# Side-chain substitutions in a nanobody designed against a UPF0033 domain protein

The target was a UPF0033 domain-containing protein from Gammaproteobacteria. The site lay mainly on its helices and extended into nearby loops, including the C-terminal tail.

Target sequence: MSEEIVDARNLLCPMPVIKIQNAVLKAEAGQKISIMCTDPGVKNDIPAWCRINGHNIESIKESGSIITIIVEVCNHS

Starting nanobody (VHH) sequence: QLQLVESGGGLVQAGGSMRLSCAASRNLYVITLGWHRQAPGKQRELVAKIFEDHTNYADSVKGRFTISRDNTKNTVYLQMNSLKVEDTAVYYCAAFDFREMEKYWGQGTQVTVSS

Modelled complex:
């Protein structure tokens, strides 16, 4: 299962959430998507989007100003 | 608040075609639209989603169903071709509004496919 990498650095809400949704639209169940962000709001928004739409947050990691969130795609039915 | 009203359902013979419509109460800007269905005794399942030019379909309907939208009419459509008895279900329009981070559902329209 390949991990897809999405660049959402220097984007503000709602753009990082839109980018994660577009990646999930192309993904299969079980696929992991790694999104790189700089807007601190993503730490609330992406998990909320995942909860509402039935996906899992695998990790949220910060290095300097970059916030990397790994989402596991769970719901294709 | 976003209101969704489905129409176009009914009875159709297997092999036939039907188009569902879902009218939204406001513009579709920054909104993901989709169709779900629920057959008797089963869980609701995703059929198709659309956001801007991006679409996604359940495997069971790929090649037979097409989702589209008309932003000037605030309407999303589901064109269903080569219908099977297994497609019998209540079909629900759904919308996710990224600005509000909220999901909205229509009340559903029955599609019955007879053999």
């Amino acid at each position: 299962m390949s991990e897809e990498i999405v660049d959402a650095r220097n984007l503000l809400c709602p753009m990082p959430v839109i980018k994660i949704q577009n990646a999930v639209l192309k993904a299969e169940a079980g696929q992991k998507i790694s999104i790189m962000c700089t807007d601190p709001g993503v730490k609330n928004d992406i998990p909320a989007w995942c909860r509402i739409n039935g996906h899992n947050i695998e990790s949220i990691k910060e290095s300097g100003s970059i916030i990397t969130i790994i989402v596991e795609v769970c719901n294709h039915s | 608040q976003l209101q969704l009203v489905e129409s176009g359902g009914g009875l159709v013979q297997a092999g036939g075609s039907m188009r569902l419509s879902c009218a939204a109460s406001r513009n579709l800007y920054v909104i993901t639209l989709g169709w779900h269905r629920q057959a008797p005794g089963k869980q609701r399942e995703l059929v198709a989603k659309i956001f801007e030019d991006h679409t996604n379909y359940a495997d069971s309907v790929k090649g037979r169903f097409t989702i589209s939208r008309d932003n000037t009419k605030n309407t999303v459509y589901l064109q269903m071709n080569s219908l099977k008895v297994e497609d019998t279900a209540v079909y629900y329009c759904a919308a996710f509004d990224f600005r509000e981070m909220e999901k909205y559902w229509g009340q559903g329209t029955q599609v019955t496919v007879s053999s």

All structures and binding effects described here were computed, and none was measured in an experiment. Each mutant was made from the incumbent, the best design up to that point, and compared with it. The first incumbent was the starting nanobody, which could not be placed on the target with confidence. Substitutions were always in the binder, whose three recognition loops are called CDR1, CDR2 and CDR3.

## 1. Isoleucine at 30 and tryptophan at 98

This mutant carried isoleucine in place of Val30 in CDR1 and tryptophan in place of Phe98 in CDR3, and its predicted engagement of the target waned. Both substitutions enlarged a hydrophobic side chain. Neither design had a reliable pose, so the decline could not be traced to a contact or to either substitution. The starting design was kept.

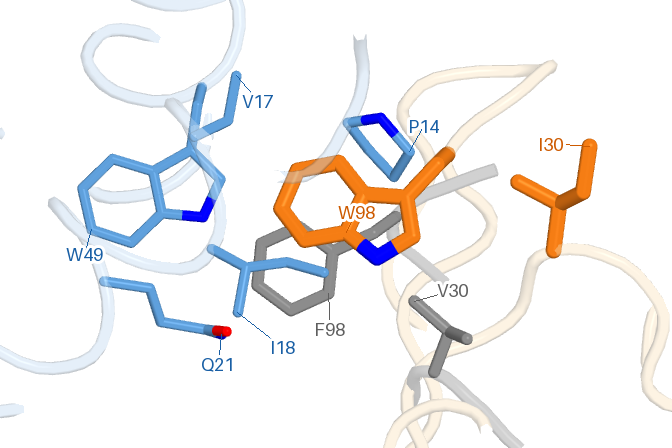
Binder substitutions Val30Ile and Phe98Trp with target Pro14, Val17, Ile18, Gln21 and Trp49, showing old side chains in gray, new ones in orange and target residues in blue. The close-ups each come from a single predicted structure, whose polar contacts are dashed; the text goes by what most predictions agree on, which may be fewer bonds.

## 2. Phenylalanine at 101

Phenylalanine in place of Met101 in CDR3 was classified by the model as affinity-reducing. A flexible side chain gave way to a rigid aromatic ring, but the binder's placement was too uncertain for a structural explanation. Met101 was retained.

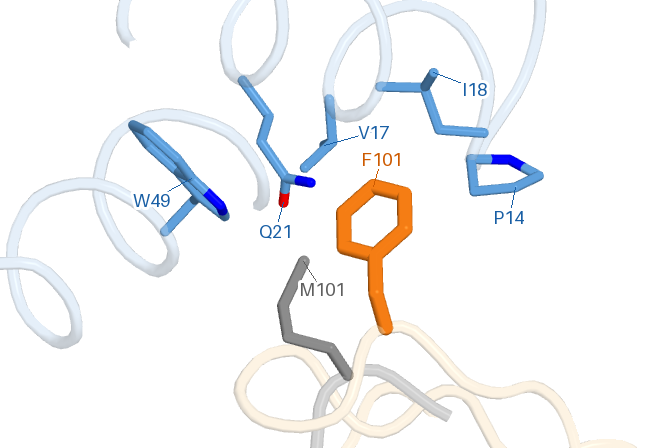
Met101Phe with target Pro14, Val17, Ile18, Gln21 and Trp49, the old binder laid onto the new pose.

## 3. Proline at 98

With proline in place of Phe98, the binder was expected to bind the target about equally well. Proline removes the aromatic ring and restricts the backbone, yet the nanobody still had no well-defined position from which to read contacts. The incumbent stood.

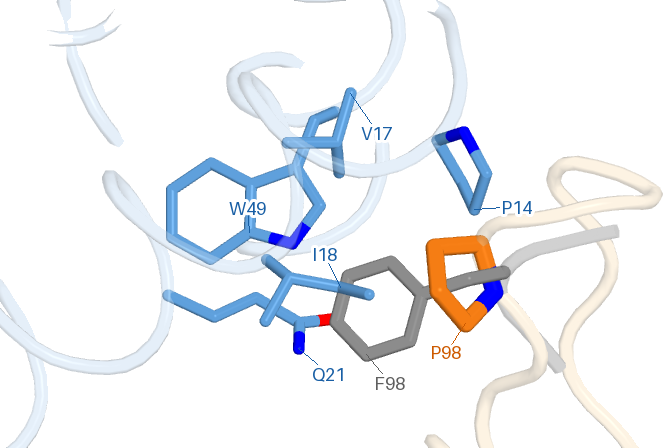
Phe98Pro with target Pro14, Val17, Ile18, Gln21 and Trp49.

## 4. Methionine at 32

Methionine in place of Thr32 in CDR1 gave approximate parity in predicted affinity. A short hydroxyl-bearing side chain became a longer, largely nonpolar one. Because neither design docked convincingly, the tie said little about what this position would need in a formed interface. Thr32 stayed.

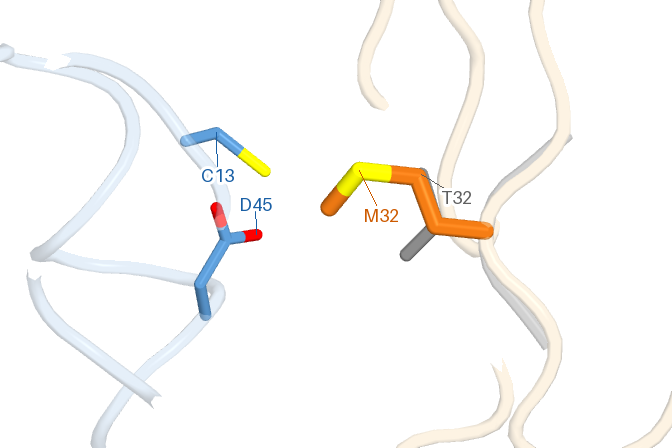
Thr32Met with target Cys13 and Asp45, the old binder laid onto the new pose.

## 5. Isoleucine at 101

Per the model, isoleucine in place of Met101 probably lowered affinity for the target. Isoleucine is also hydrophobic, but it is shorter and branches next to the backbone. No dependable contacts were available to show whether that shape was responsible, and the substitution was dropped.

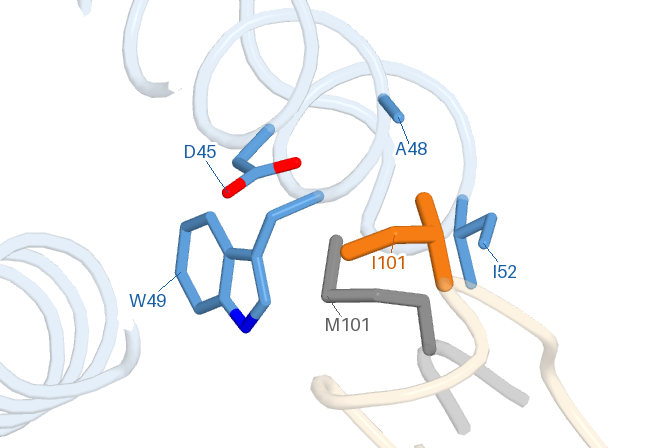
Met101Ile with target Asp45, Ala48, Trp49 and Ile52.

## 6. Valine at 98

With valine in place of Phe98, predicted engagement of the target intensified. The nanobody now took up a well-defined pose, in which Val98 rested against Val17 and Ile18 on a target helix. A compact aliphatic side chain plausibly fitted this hydrophobic patch better than the ring did, without the backbone restriction imposed by proline. This mutant became the incumbent.

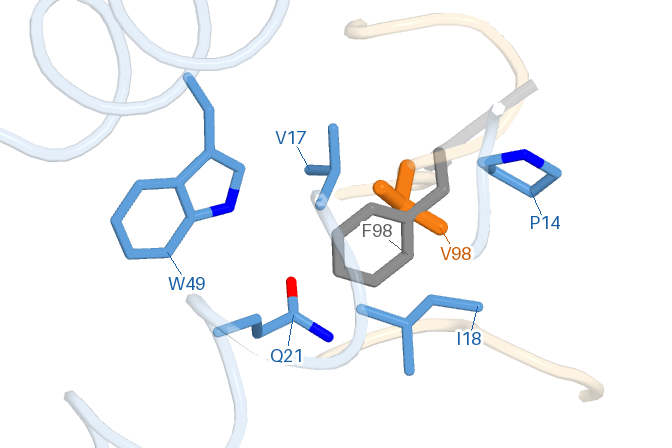
Phe98Val with target Pro14, Val17, Ile18, Gln21 and Trp49.

## 7. Glutamate at 54

Glutamate in place of His54 in CDR2 was predicted to be affinity-neutral. Like the histidine, it lay against target Leu25 and Lys26, while the binder's framework residue Leu46 gained a contact with target His76. A negative charge beside the lysine might have seemed attractive, but the two were modelled only as packing together, with no salt bridge. His54 was kept.

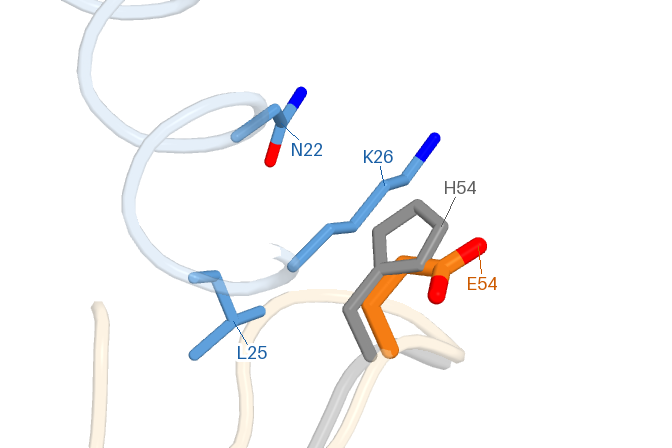
His54Glu with target Asn22, Leu25 and Lys26.

## 8. Arginine at 51 and lysine at 54

Given arginine in place of Phe51 and lysine in place of His54, the binder was expected to bind far worse. In the incumbent, Phe51 had covered target Ile18 and Asn22, and His54 had touched target Leu25 and Lys26. The mutant could no longer be placed reliably. Lost aromatic packing and added positive charge near target Lys26 were both plausible causes, though their effects could not be separated. Neither CDR2 substitution was kept.

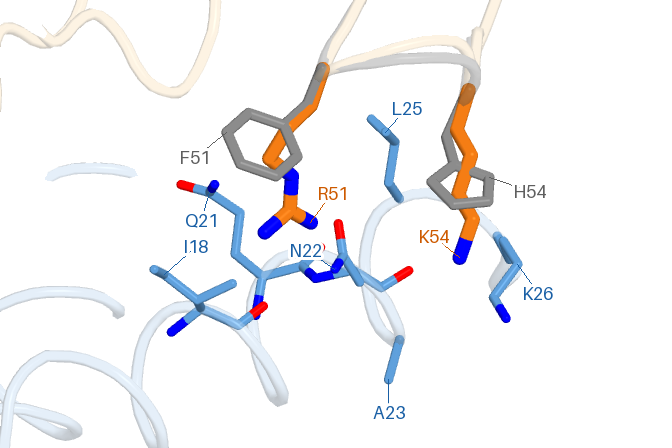
Phe51Arg and His54Lys laid onto the earlier design's pose, with target residues including Ile18, Asn22, Leu25 and Lys26.

## 9. Isoleucine at 54 and arginine at 56

Isoleucine in place of His54, together with arginine in place of Asn56, gave a predicted affinity gain. Ile54 preserved the contacts with target Leu25 and Lys26 and also reached Asn22. Further along CDR2, Arg56 lay against target Leu25 as the asparagine had, but its hydrogen bond went to the target backbone at Ala27 instead of Leu25. Broader nonpolar packing or arginine's longer reach may have helped. Both substitutions were carried forward.

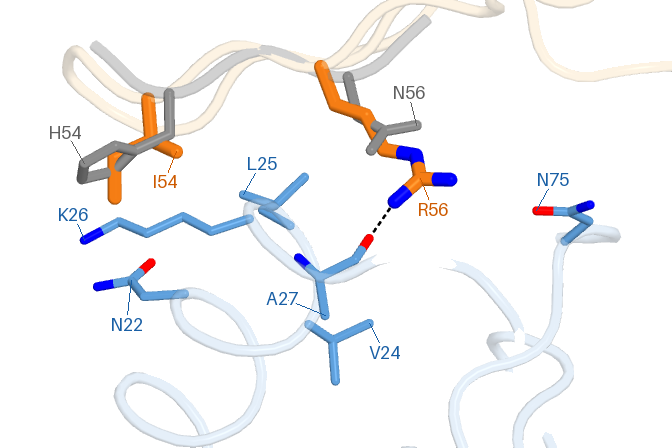
His54Ile and Asn56Arg with target residues including Asn22, Leu25, Lys26 and Ala27.

## 10. Phenylalanine at 101 in the updated background

Per the model, phenylalanine in place of Met101 lowered affinity sharply. The methionine had fitted against target Val17, Asp45 and Trp49. The ring kept these partners and added Ala48 and Ile52, while binder Phe51 picked up target Gln21. The wider contacts did not explain the loss, although a rigid ring may have adapted less well than methionine to this surface. The incumbent was unchanged.

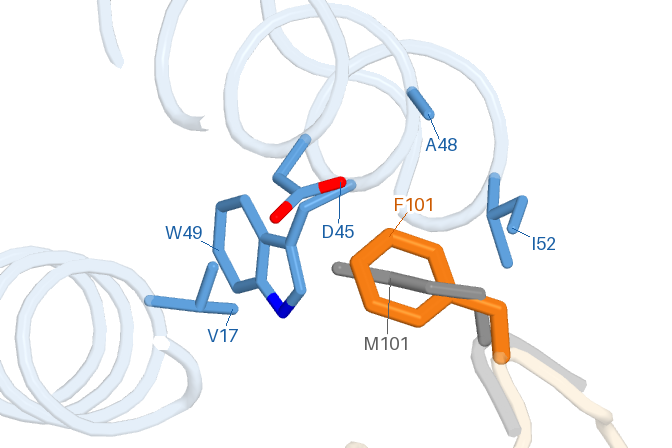
Met101Phe with target Val17, Asp45, Ala48, Trp49 and Ile52.

## 11. Arginine at 54

With arginine in place of Ile54, modelled engagement of the target waned. The isoleucine's packing against target Asn22, Leu25 and Lys26 was lost, and the arginine put a positive charge close to that same lysine. Repulsion and lost packing probably outweighed a new contact between binder Phe51 and target Leu25. Ile54 was retained.

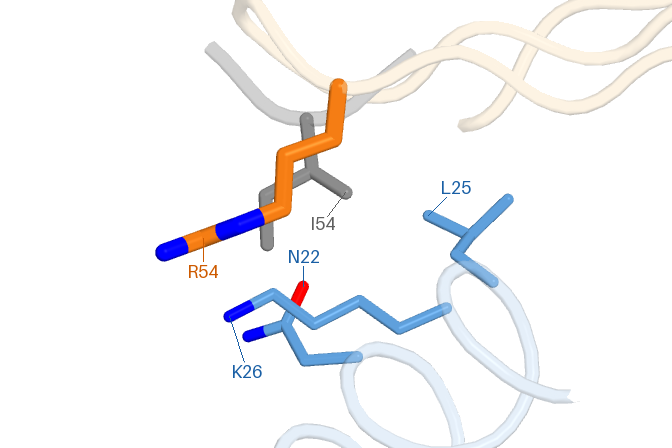
Ile54Arg with target Asn22, Leu25 and Lys26.

## 12. Leucine at 30

Leucine in place of Val30 was classified by the model as affinity-enhancing. The valine had made no consistent contact with the target, whereas leucine reached target Ile18. Its extra length apparently let CDR1 join the hydrophobic patch already used by binder Phe51 and Val98. Leu30 was carried forward.

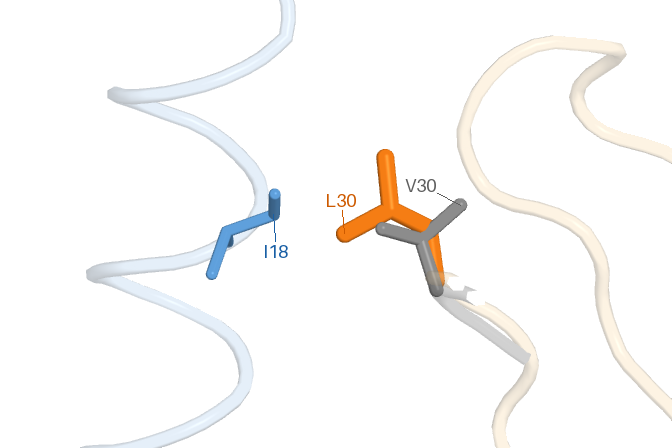
Val30Leu with target Ile18.

## 13. Leucine at 49 and methionine at 56

With leucine in place of Lys49 and methionine in place of Arg56, the binder was expected to bind better. Leu49 kept the lysine's contact with target Leu25 and added His76. Met56 also stayed on target Leu25, but gave up the hydrogen bonds that arginine made in this incumbent to the target backbone at Leu25 and Ala27.

Elsewhere, binder Met101 reached target Ala48, binder Lys103 gained a hydrogen bond to target Asn53, and binder His36 lost touch with target Ser77. Nonpolar neighbors may have suited target Leu25 better than charged ones, though neither CDR2 substitution was tested alone. The double mutant became the incumbent.

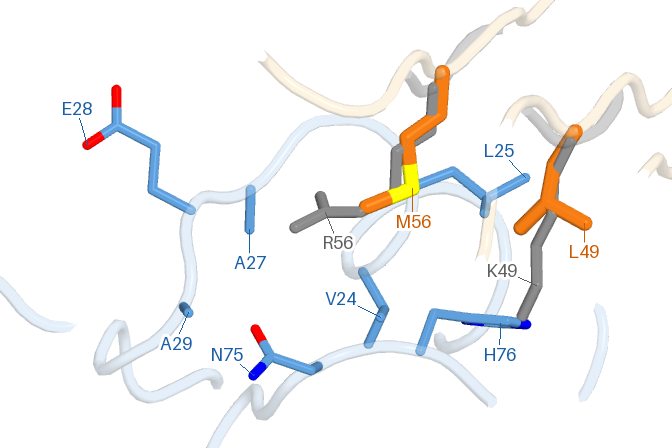
Lys49Leu and Arg56Met with target residues including Leu25, Ala27 and His76.

## 14. Leucine at 103

Leucine in place of Lys103 in CDR3 gave a large predicted affinity loss. The lysine had lain along target Ile52 while hydrogen-bonding to target Asn53 and the backbone of Ser77. The mutant had no trustworthy pose. A leucine side chain offers nonpolar surface but cannot donate hydrogen bonds, which suggested that the lysine's amino group mattered. Lys103 stayed.

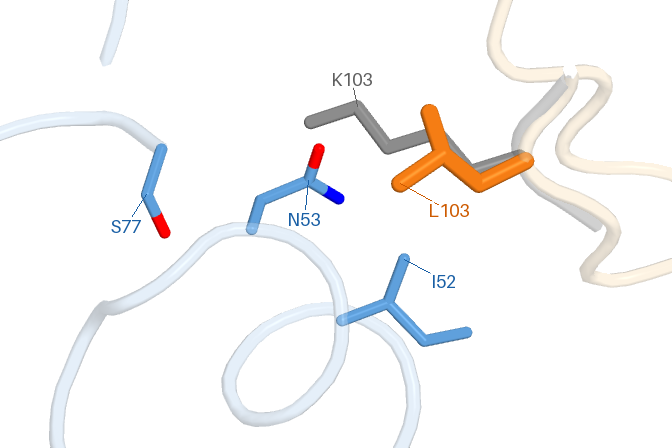
Lys103Leu laid onto the earlier design's pose, with target Ile52, Asn53 and Ser77.

## 15. Phenylalanine at 98

Per the model, restoring phenylalanine in place of Val98 greatly lowered affinity. Both side chains touched target Pro14, Val17 and Ile18, but the pose shifted. Binder Leu49 lost target His76, and binder Phe51 and Ile54 both lost target Asn22. New packing joined binder Thr32, Leu46 and Phe51 to target Gln21, Leu25 and Pro14, respectively. The bulkier ring seemed to fit only by displacing the rest of the interface. Val98 was retained.

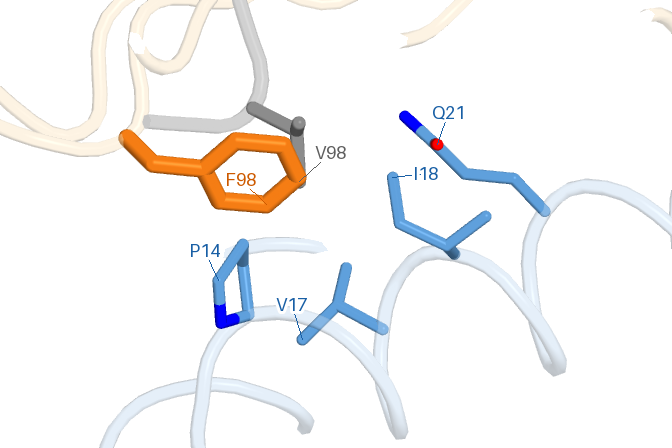
Val98Phe with target Pro14, Val17, Ile18 and Gln21.

## 16. Serine at 32

With serine in place of Thr32, predicted engagement of the target waned steeply. Threonine had hydrogen-bonded to target Gln21, whereas serine bonded to target Asn44 and Asp45 in a different pose. A hydroxyl alone thus appeared insufficient, perhaps because threonine's methyl group helped to orient it. The incumbent stood.

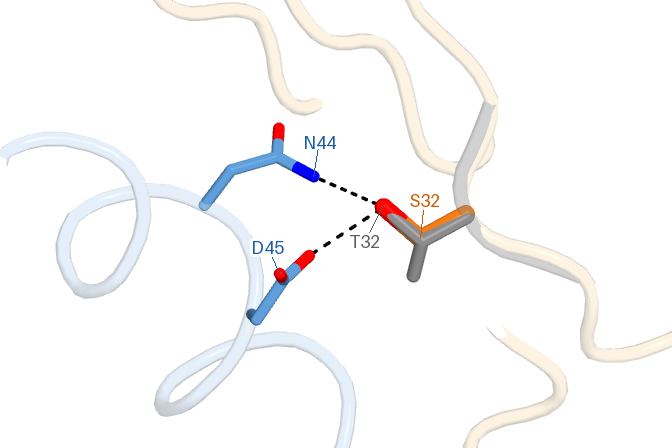
Thr32Ser with target Asn44 and Asp45, the old binder laid onto the new pose.

## 17. Glycine at 98 and leucine at 101

The mutant with glycine in place of Val98 and leucine in place of Met101 was predicted to be strongly affinity-reducing. Val98 had contacted target Pro14, Val17 and Ile18, and Met101 had rested on target Ala48 and Trp49. Without them, the binder's placement became uncertain. Glycine may have removed packing and loosened CDR3, and branched leucine may have fitted poorly, but their shares were unresolved. Both were discarded.

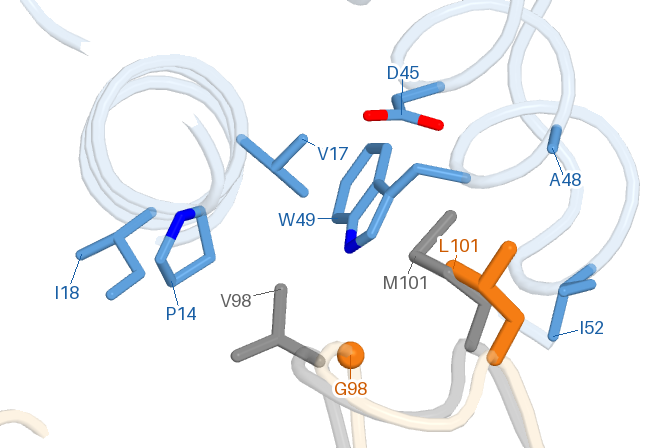
Val98Gly and Met101Leu laid onto the earlier design's pose, with target residues including Pro14, Val17, Ile18, Ala48 and Trp49.

## 18. Arginine at 101 and threonine at 103

Given arginine in place of Met101 and threonine in place of Lys103, the binder was expected to bind far worse. No reliable pose remained. Arginine introduced a charge where methionine had met target Ala48 and Trp49, and threonine was probably too short to reproduce the lysine's bonds to target Asn53 and Ser77. Either could have caused the loss, and neither was kept.

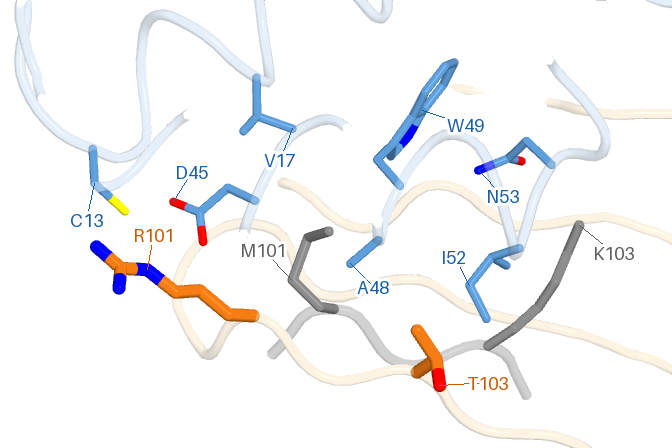
Met101Arg and Lys103Thr with target residues including Asp45, Ala48, Trp49, Ile52 and Asn53.

## 19. Isoleucine at 32

Isoleucine in place of Thr32 gave a large predicted affinity loss. It preserved threonine's branching but lacked the hydroxyl, and the mutant no longer docked with confidence. Loss of the hydrogen bond to target Gln21, added bulk, or both may have been responsible. Methionine had been neutral here only in a background with no defined interface to disturb. Thr32 was retained.

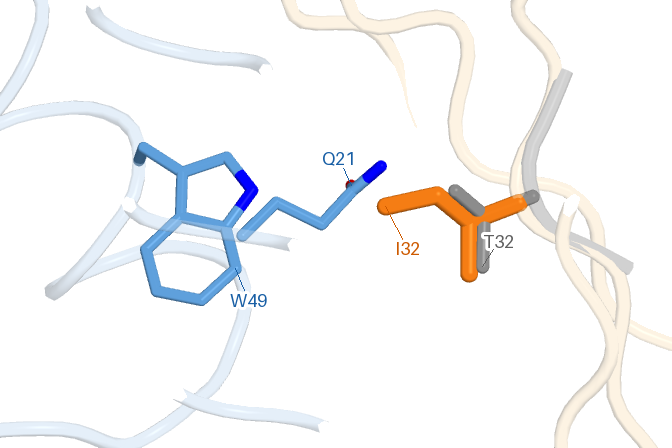
Thr32Ile laid onto the earlier design's pose, with target Gln21 and Trp49.

## The best design and what the predictions favored

Mutant 13 was the best of the series, with a confidently modelled interface and far better predicted binding than the starting nanobody. It differed from the start by Leu30, Leu49, Ile54, Met56 and Val98.

Final sequence: QLQLVESGGGLVQAGGSMRLSCAASRNLYLITLGWHRQAPGKQRELVALIFEDITMYADSVKGRFTISRDNTKNTVYLQMNSLKVEDTAVYYCAAFDVREMEKYWGQGTQVTVSS

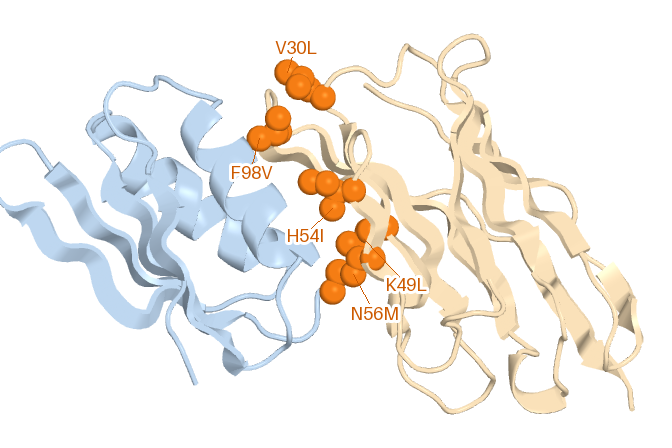
The whole final complex, with the target in pale blue, the binder in pale orange and the side chains that differ from the start as orange spheres.

The predictions favored nonpolar side chains matched in size to the target surface. Around target Pro14, Val17 and Ile18, this meant a compact valine at binder position 98 and a leucine long enough to reach from position 30, with binder Phe51 spanning target Ile18 and Asn22. Around target Leu25, the preferred binder set was Leu49, Ile54 and Met56, although each entered as part of a pair. Binder Leu46 and Leu49 also met target His76. Along target Ala48, Trp49 and Ile52 lay binder Phe96, which was never varied, and the flexible Met101, on which no tested replacement improved.

Two polar binder residues were favored alongside this packing: Thr32, bonded to target Gln21, and Lys103, bonded to target Asn53 and the Ser77 backbone. The predictions argued against aromatic bulk at binder positions 98 and 101, isoleucine at 101, serine or isoleucine at 32, leucine at 103, and a positive charge at 54 beside target Lys26.